# Reshaping an antibody against a Helicobacter adenylyltransferase

The surface this antibody Fv covers is a patch of loops and helices, mixing nonpolar rings with charged side chains, on a probable nicotinate-nucleotide adenylyltransferase from Helicobacter. Every structure and outcome here is computed, and none comes from a binding experiment.

Target: MNTMNSVLKYKELALYGGSFDPLHKAHLAIIEQTLELLPSAKLIVLPAYQNPFKKPCFLDAQTRFKELERALKGIDRVLLSDFEIKQERAVPTIESVLHFQKLYHPQTLYLVIGADCLRHLSSWTNAKELLKRVELVVFERIGYEEIQFKGHYHPLKGIDAPISSSAIRASLGV

Starting design: VH: QVQLQQSGPDVVRPGVSVKISCKGSGYDSGLAMTHWVKQSHAKSLEWIGVIAPYTGATKYNQKFKGKAAITVDKSSSTAYLELARLTSEDSAIYYCASFLFDTESYYWGQGTSVTVSS VL: DIVLTQSPATLSVTPGDSVSLSCRASQTISNYLHWYQQKSHESPRLLIKYASTLESGIPSRFSGSGSGTDFTLSINSVETEDFGMYFCQQDYSVPLTFGAGTKLELK

Predicted structure:
């Protein structure tokens, strides 16, 4: 029996992807409320290298990573990952999901997204497979109060994220 | 409601530095970015750089690296532009402009005239 | 750097005329184009954001159109208070850039 093989398993894991460009208070509020909603989960904060649906990032990836590192310092159950940044390309969400499933073997994997993303979810790379692998955690956006999603999701309440969808949308492959 | 109040005009000699202030009110500076713009004449608006007040992250136009330094005091919601080693080419009106993430709009200060007399 | 080319440089009109001002970007900027009015000795005033969205408090005679590289500001029935400089500005990428402006003046 090898003790290395009894290794990092997180029963519940959540992924919060975005550009974080720049990092601001609403990003931290989403992180905080996700941790409150999911008290047993580890939350991976996952900065994108670039967002294929938005203008070029204002700040380079290393600057955004360092700002996140400073802001997240000392917050329990939060992990900062450079997985997408190291790819130096847009990374489809399914690719990140597969990576963290293989790395941490969660029983439940949550994906944290804004209500604005829900309308376009079916056009995401390998969206059907993605939805089989994750449970959605959805935060509200100004202008997206009516959610027209037929599947199951866990709403985050008490977030007014007035930030344009271009500022905090998860990376998509289309 | 949203107001950006800039410091008053400066007349200075070549070689010194000046520091221009931009005090914001009527919004949460943690949900904003503050830009600085130089206008040397009616048809010349040049972006100097920007600061994200929440993190202190900055970005500069390469033209102004070594000339301009942008800082913020979060407690007073005040951004600063410092201009070093002034020459007559630095004579201009300097504006701050804040982009607010909630309104997705730019709000401008009244401008600060800097005159470098020979 | 993204160059914004405004035309015409000067537009002489009589109040009541309807006019269009052009801004062309040297590369696509999607809809990340904003229009400003600047009167003598004043700061720029935001009129239109994201190519076509009217800023709060701006009269409805102002409108914007375009996407990609070609953008237009339209003023329906110019009023005497509308004379001044008009600039386009992009925030698609850094450095942010401005056009050289169109001067709207009384004929």
């Amino acid at each position: 029996m090898n003790t290395m093989n009894s290794v990092l398993k997180y029963k519940e894991l959540a992924l919060y992807g975005g550009s974080f460009d720049p990092l601001h208070k609403a990003h931290l509020a989403i992180i905080e409320q996700t941790l409150e909603l999911l008290p047993s989960a580890k939350l991976i904060v996952l900065p994108a290298y670039q967002n294929p649906f938005k203008k070029p990032c204002f700040l380079d990836a290393q600057t955004r990573f360092k700002e996140l590192e400073r802001a997240l310092k000392g917050i329990d159950r939060v992990l900062l990952s450079d997985f997408e940044i190291k790819q130096e390309r847009a990374v489809p969400t399914i690719e990140s999901v597969l990576h963290f499933q293989k790395l941490y073997h969660p029983q439940t994997l949550y994906l944290v997204i804004g209500a604005d993303c829900l309308r376009h979810l079916s056009s995401w790379t390998n969206a059907k497979e993605l939805l089989k692998r994750v449970e959605l955690v959805v935060f509200e956006r100004i202008g997206y109060e009516e959610i027209q999603f037929k599947g199951h999701y866990h709403p985050l309440k008490g977030i007014d994220a007035p930030i344009s969808s271009s500022a905090i949308r998860a990376s998509l492959g289309v | 409601q949203v107001q950006l109040q800039q410091s008053g005009p400066d007349v200075v000699r070549p070689g010194v530095s000046v520091k221009i202030s931009c005090k914001g009110s009527g919004y949460d500076s943690g949900l904003a970015m503050t830009h600085w713009v130089k206008q040397s004449h009616a048809k010349s608006l040049e972006w100097i750089g920007v600061i994200a007040p929440y993190t202190g992250a900055t970005k500069y136009n390469q033209k102004f690296k070594g000339k301009a330094a942008i800082t913020v005091d979060k407690s007073s919601s005040t951004a600063y532009l410092e201009l070093a080693r002034l020459t007559s080419e630095d004579s201009a009106i300097y504006y701050c402009a804040s982009f607010l993430f909630d309104t997705e709009s730019y709000y401008w200060g009244q401008g600060t005239s800097v005159t470098v007399s020979s | 750097d993204i160059v914004l080319t405004q035309s015409p440089a000067t537009l002489s009109v009589t109040p009541g005329d309807s006019v269009s001002l052009s801004c062309r970007a040297s590369q696509t900027i999607s809809n990340y184009l904003h229009w400003y009015q600047q009167k003598s000795h004043e700061s720029p005033r935001l009129l239109i954001k994201y190519a076509s969205t009217l800023e709060s408090g701006i009269p409805s005679r102002f409108s914007g159109s375009g996407s990609g590289t070609d953008f237009t500001l339209s003023i329906n029935s110019v009023e005497t208070e509308d004379f001044g400089m008009y600039f386009c500005q992009q925030d698609y990428s850094v450095p942010l850039t401005f056009g050289a402006g169109t001067k709207l003046e009384l004929k």

H: and L: mark the binder's heavy and light chains, and unprefixed residues belong to the target. Numbering is sequential along each chain.

Initially, the heavy chain covers Pro22 through Ala26, the light chain meets Lys55 and Pro56, and both touch Phe58. Each mutant is built on and compared with the baseline, the best design so far.

## 1. What do H:G30Q and H:M33T do?

Prediction: This mutant is predicted to bind far worse, with no reliable pose. In the baseline, H:Gly30 grazes His24 and Lys25, while H:Met33 rests against Pro22 and Phe58. Glutamine may crowd the loop, or threonine may be too short to span both rings.

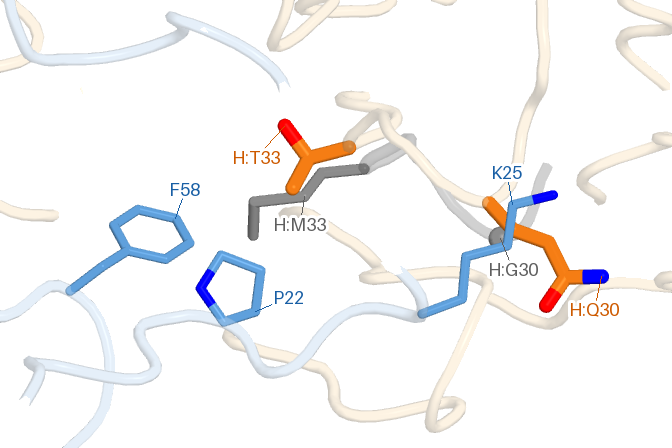
H:G30Q and H:M33T near Pro22, Lys25 and Phe58, with old side chains gray, new ones orange and target residues blue. These views use one predicted model apiece and draw its polar contacts as dashes; the text goes by what most predictions agree on, which may be fewer bonds.

## 2. How do H:D28G and H:F101L fare?

Prediction: Predicted binding is much weaker, and the antibody's placement is uncertain. Glycine cannot reproduce the salt bridge from H:Asp28 to Lys25, and leucine lacks the ring H:Phe101 lays against Pro22 and His24. Either loss could be responsible.

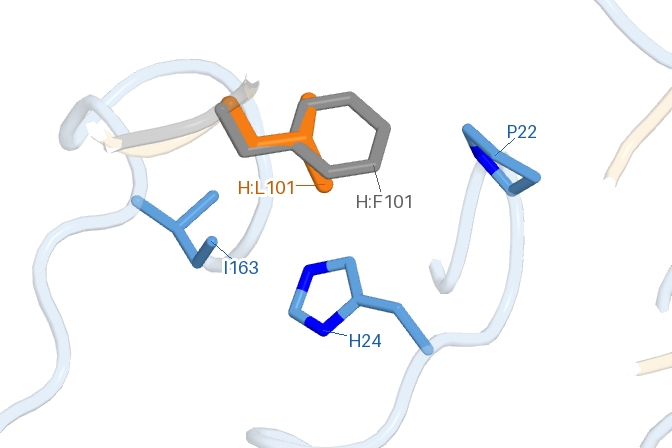
H:F101L overlaid on the baseline pose, with Pro22, His24 and Ile163.

## 3. What follows from H:D28L and L:Y92P?

Prediction: The predicted effect is strongly negative, leaving no dependable structure. Leucine offers Lys25 no opposite charge. Proline removes the ring with which L:Tyr92 meets Lys55 and Pro56, and may also distort its loop.

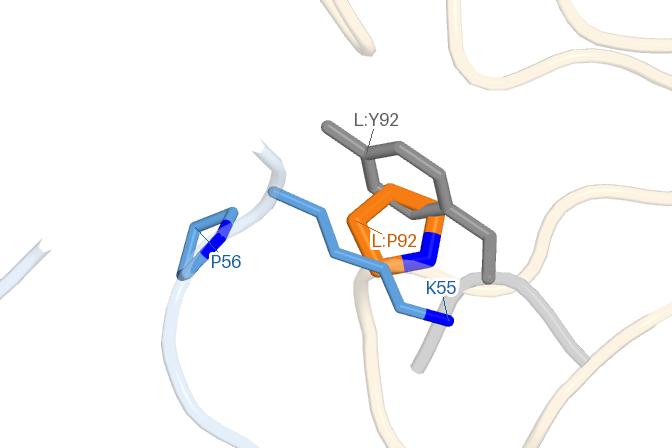
L:Y92P beside Lys55 and Pro56.

## 4. What happens with H:G30Y and L:Y32E?

Prediction: The pair is predicted to bind far worse, and its contacts are unresolved. L:Tyr32 lies against Lys55, so glutamate might seem a natural partner. However, lysine's hydrocarbon stem may favor a ring, or tyrosine may not fit in place of H:Gly30.

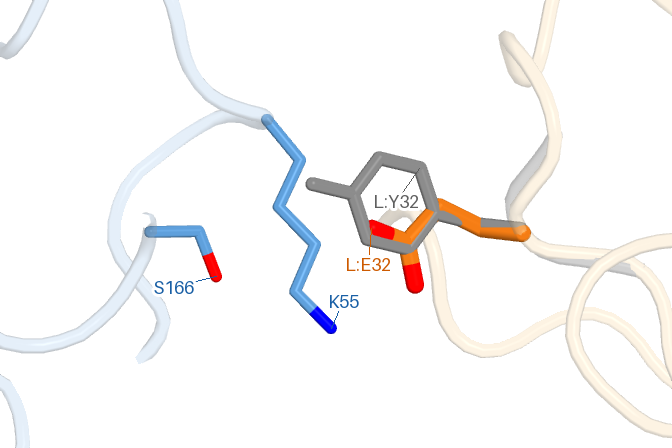
L:Y32E overlaid on the baseline pose, with Lys55 and Ser166.

## 5. How does the design respond to H:Y54A and H:F99E?

Prediction: Predicted binding is far weaker, without a trustworthy pose. H:Tyr54 touches Leu23, His24, Lys25 and Leu28, a surface alanine probably cannot cover. H:Phe99 has no consistent target contact, but a charge there could unsettle the antibody itself.

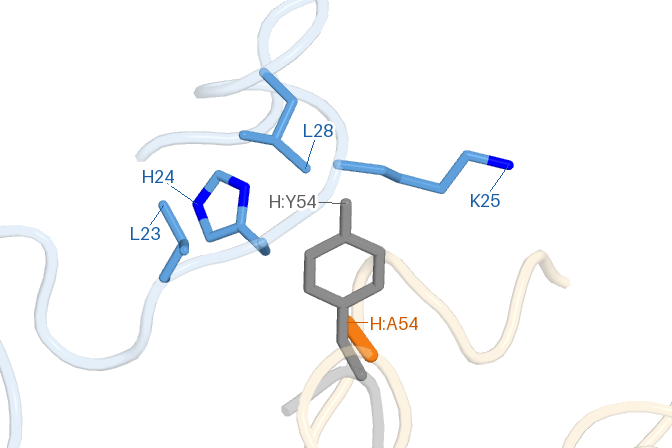
H:Y54A beside Leu23, His24, Lys25 and Leu28.

## 6. What about H:D28Y with L:Y92I?

Prediction: A large negative effect is predicted, and no clear pose emerges. Tyrosine removes the charge paired with Lys25, while isoleucine replaces the flat ring against Lys55 and Pro56. Their individual costs cannot be separated.

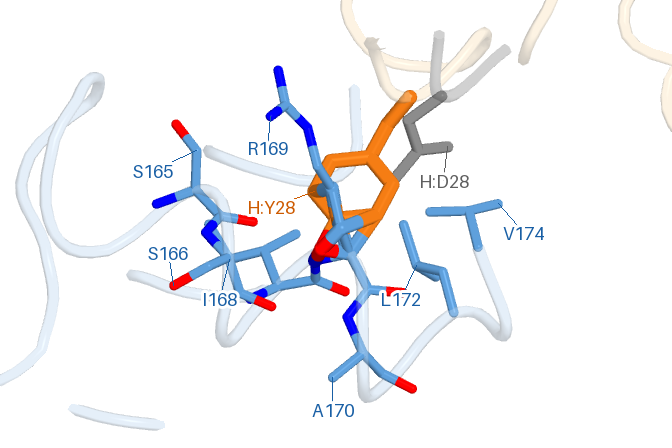
H:D28Y with target residues including Ser165, Arg169 and Val174.

## 7. What do L:Y32I and L:Y92R change?

Prediction: The mutant is predicted to bind much worse and cannot be placed reliably. Both tyrosines that contact Lys55 disappear, and arginine may additionally repel that lysine.

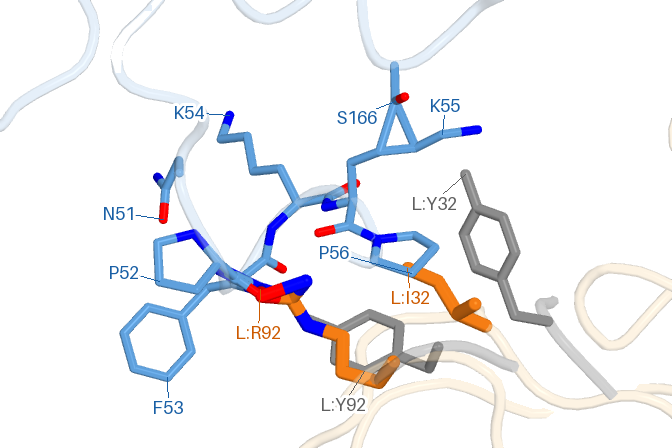
L:Y32I and L:Y92R with the target stretch from Asn51 to Pro56.

## 8. How do H:Y54L and H:E104Q fare?

Prediction: Predicted binding is stronger, and both replacements enter the baseline. H:Leu54 keeps tyrosine's contacts with Leu23, His24 and Leu28 but leaves Lys25. H:Gln104 brushes Ala170, Ser171 and Val174, whereas glutamate had no lasting contact.

The antibody shifts, bringing H:Pro53 onto Pro22 and His24, while H:Thr55 leaves Leu23 and H:Lys59 leaves Phe58. The compact, nonpolar leucine may seat the loop more snugly, though removing the glutamate's charge could also contribute.

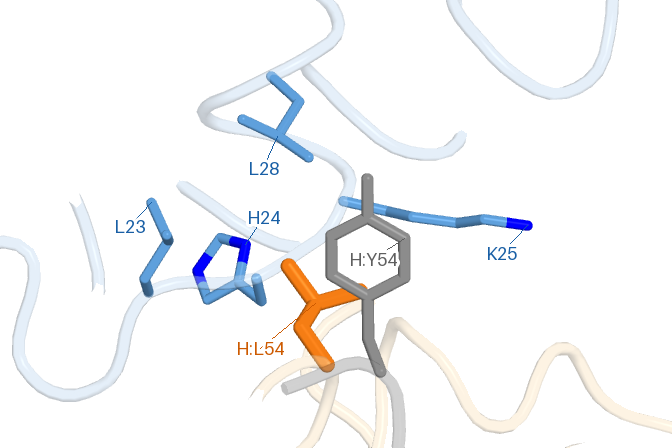
H:Y54L beside Leu23, His24, Lys25 and Leu28.

## 9. What follows from H:D28E and H:L54N?

Prediction: The predicted effect is sharply negative, with the pose undetermined. Glutamate keeps the charge, but its extra length may misalign the Lys25 salt bridge. Asparagine is near leucine in size but polar, probably a poor match for Leu23 and Leu28.

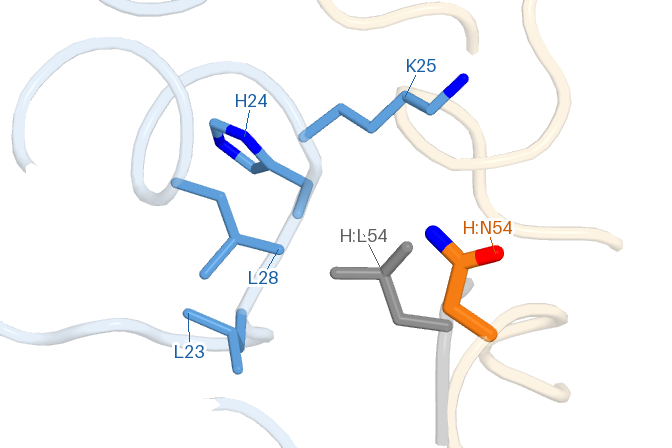
H:L54N overlaid on the baseline pose, with Leu23, His24, Lys25 and Leu28.

## 10. What happens with H:G30N and H:F101L?

Prediction: This combination is predicted to bind far worse and yields no reliable complex. In the current baseline, H:Gly30 forms a backbone-to-backbone hydrogen bond with Lys25. H:Phe101 forms another with Ser171 and lies against Pro22, His24 and Ser171. Asparagine might bend a loop that relies on glycine's flexibility, while leucine may cover less surface.

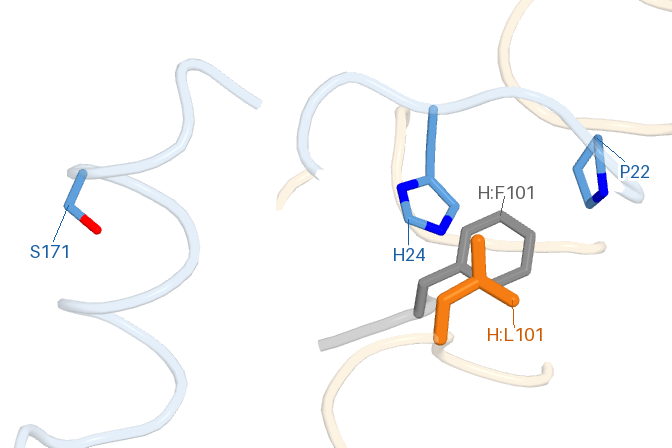
H:F101L beside Pro22, His24 and Ser171.

## 11. What do H:A52D and H:F101Q do?

Prediction: Predicted binding is much weaker, and the new contacts are uncertain. H:Ala52 and H:Phe101 both touch Pro22. Charged or polar groups there would plausibly shed water without gaining hydrogen bonds from the proline ring.

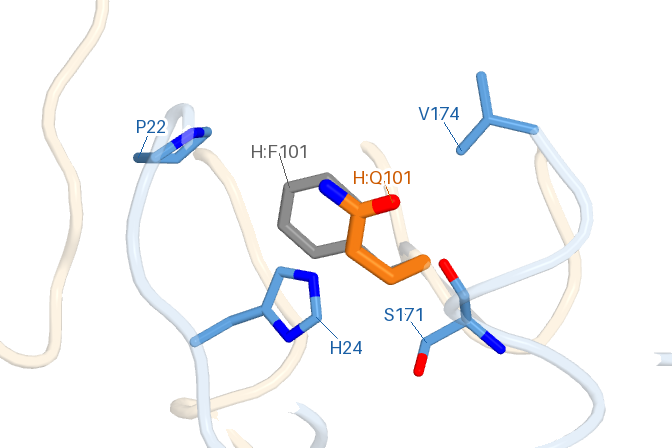
H:F101Q overlaid on the baseline pose, with Pro22, His24, Ser171 and Val174.

## 12. What about H:D102S with L:S52T?

Prediction: The predicted effect is negative. Serine loses H:Asp102's faint contacts with Ala167, Ala170 and Ser171, and neither L:Ser52 nor L:Thr52 steadily touches the target. As the pose moves, H:Leu31 gains contact with His24 and H:Lys59 with Phe58, but H:Gly30 loses its Lys25 hydrogen bond and H:Pro53 leaves His24. The cost may therefore be indirect.

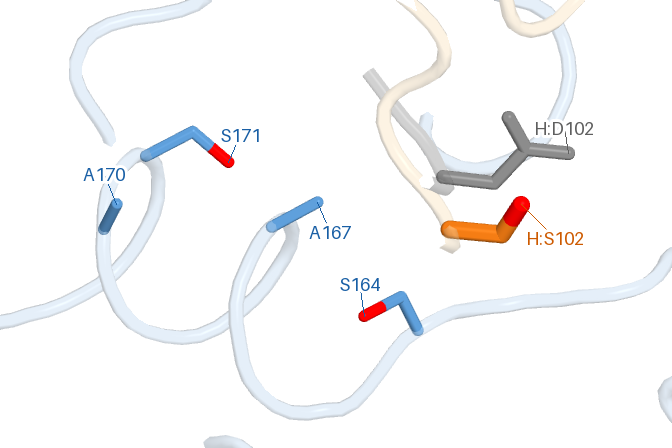
H:D102S with Ser164, Ala167, Ala170 and Ser171.

## 13. How does the design respond to H:D102W and L:Y32E?

Prediction: It is predicted to bind far worse, with no dependable placement. Tryptophan adds bulk where aspartate only skims the target, and glutamate again removes a ring from Lys55. Both mutants carrying L:Y32E fare badly, which casts suspicion on it without isolating it.

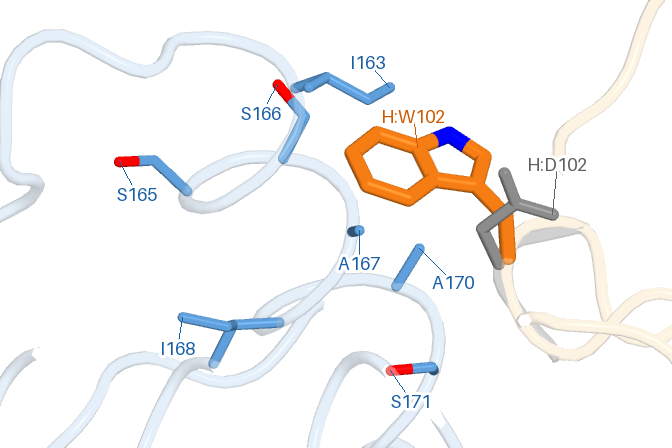
H:D102W overlaid on the baseline pose, with target residues including Ala167, Ala170 and Ser171.

## 14. What do L:Y92I and L:V94A change?

Prediction: Predicted binding is weaker. L:Ile92 still meets Lys55 and Pro56, and L:Ala94 still meets Phe58, but these smaller side chains probably cover less of them. Phe58 gains contact with H:Trp47, and its backbone accepts a hydrogen bond from H:Lys59. Meanwhile, H:Gly30 loses its bond to Lys25 and H:Pro53 parts from His24.

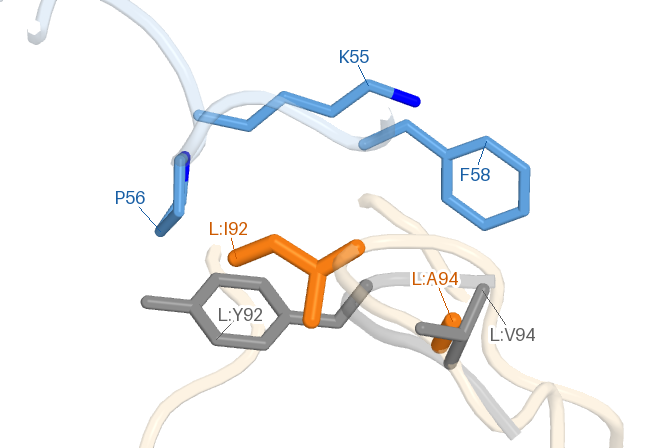
L:Y92I and L:V94A beside Lys55, Pro56 and Phe58.

## 15. What happens with H:F99Y and L:V94L?

Prediction: The mutant is predicted to bind better and becomes the baseline. Like valine, L:Leu94 touches Phe58, while neither H:Phe99 nor H:Tyr99 steadily contacts the target. Leucine's longer reach may cover the ring more fully, consistent with the alanine mutant's decline, but the unchanged contacts do not reveal which replacement helps.

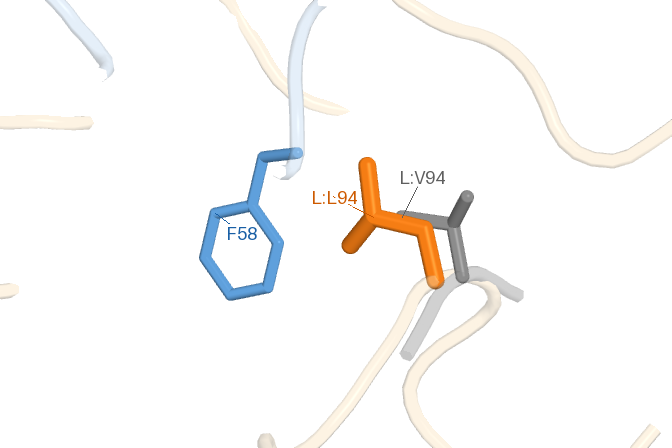
L:V94L beside Phe58.

## 16. How do H:L31Y and H:A57R fare?

Prediction: The predicted effect is negative, so the baseline stays. H:Tyr31 keeps leucine's contacts with Lys25 and Ala26 but loses His24. H:Arg57 touches Leu59 and forms a salt bridge with Glu67, replacing alanine's contact and backbone hydrogen bond with that glutamate.

The pose shifts, bringing H:Val50, H:Ala52 and H:Lys59 onto Phe58. However, H:Leu54 leaves Leu28, and H:Thr55 loses its Glu67 hydrogen bond and Arg70 contact. These losses may outweigh the new salt bridge.

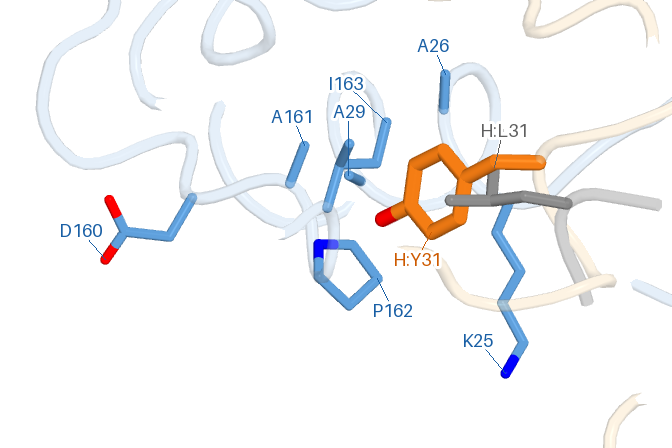
H:L31Y with target residues including Lys25, Ala26, Pro162 and Ile163.

## What does this target want from a binder?

The best design is mutant 15, carrying H:Y54L, H:F99Y, H:E104Q and L:V94L. Its predicted binding is far stronger than the starting design's, with moderate confidence in the modelled interface.

Final design: VH: QVQLQQSGPDVVRPGVSVKISCKGSGYDSGLAMTHWVKQSHAKSLEWIGVIAPLTGATKYNQKFKGKAAITVDKSSSTAYLELARLTSEDSAIYYCASYLFDTQSYYWGQGTSVTVSS VL: DIVLTQSPATLSVTPGDSVSLSCRASQTISNYLHWYQQKSHESPRLLIKYASTLESGIPSRFSGSGSGTDFTLSINSVETEDFGMYFCQQDYSLPLTFGAGTKLELK

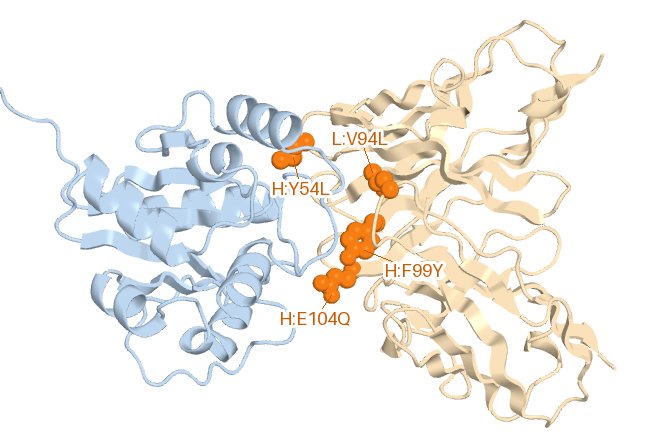
The final complex, with the target pale blue, the binder pale orange and side chains that differ from the start as orange spheres.

Because replacements come in pairs, preferences at single positions remain inferences. The predictions favor nonpolar cover for Pro22 from H:Met33, H:Ala52, H:Pro53 and H:Phe101. They also favor H:Leu54 against Leu23, His24 and Leu28, H:Leu31 along His24 to Ala26, and L:Leu94 on Phe58.

Around the charged residues, they favor the short acid H:Asp28 and flexible H:Gly30 at Lys25, the rings of L:Tyr32 and L:Tyr92 at Lys55, and hydrogen bonds to Glu67 from H:Thr55 and the H:Ala57 backbone. They disfavor polar groups at the nonpolar contacts, added bulk at H:Gly30, and trading a close fit for a prospective salt bridge.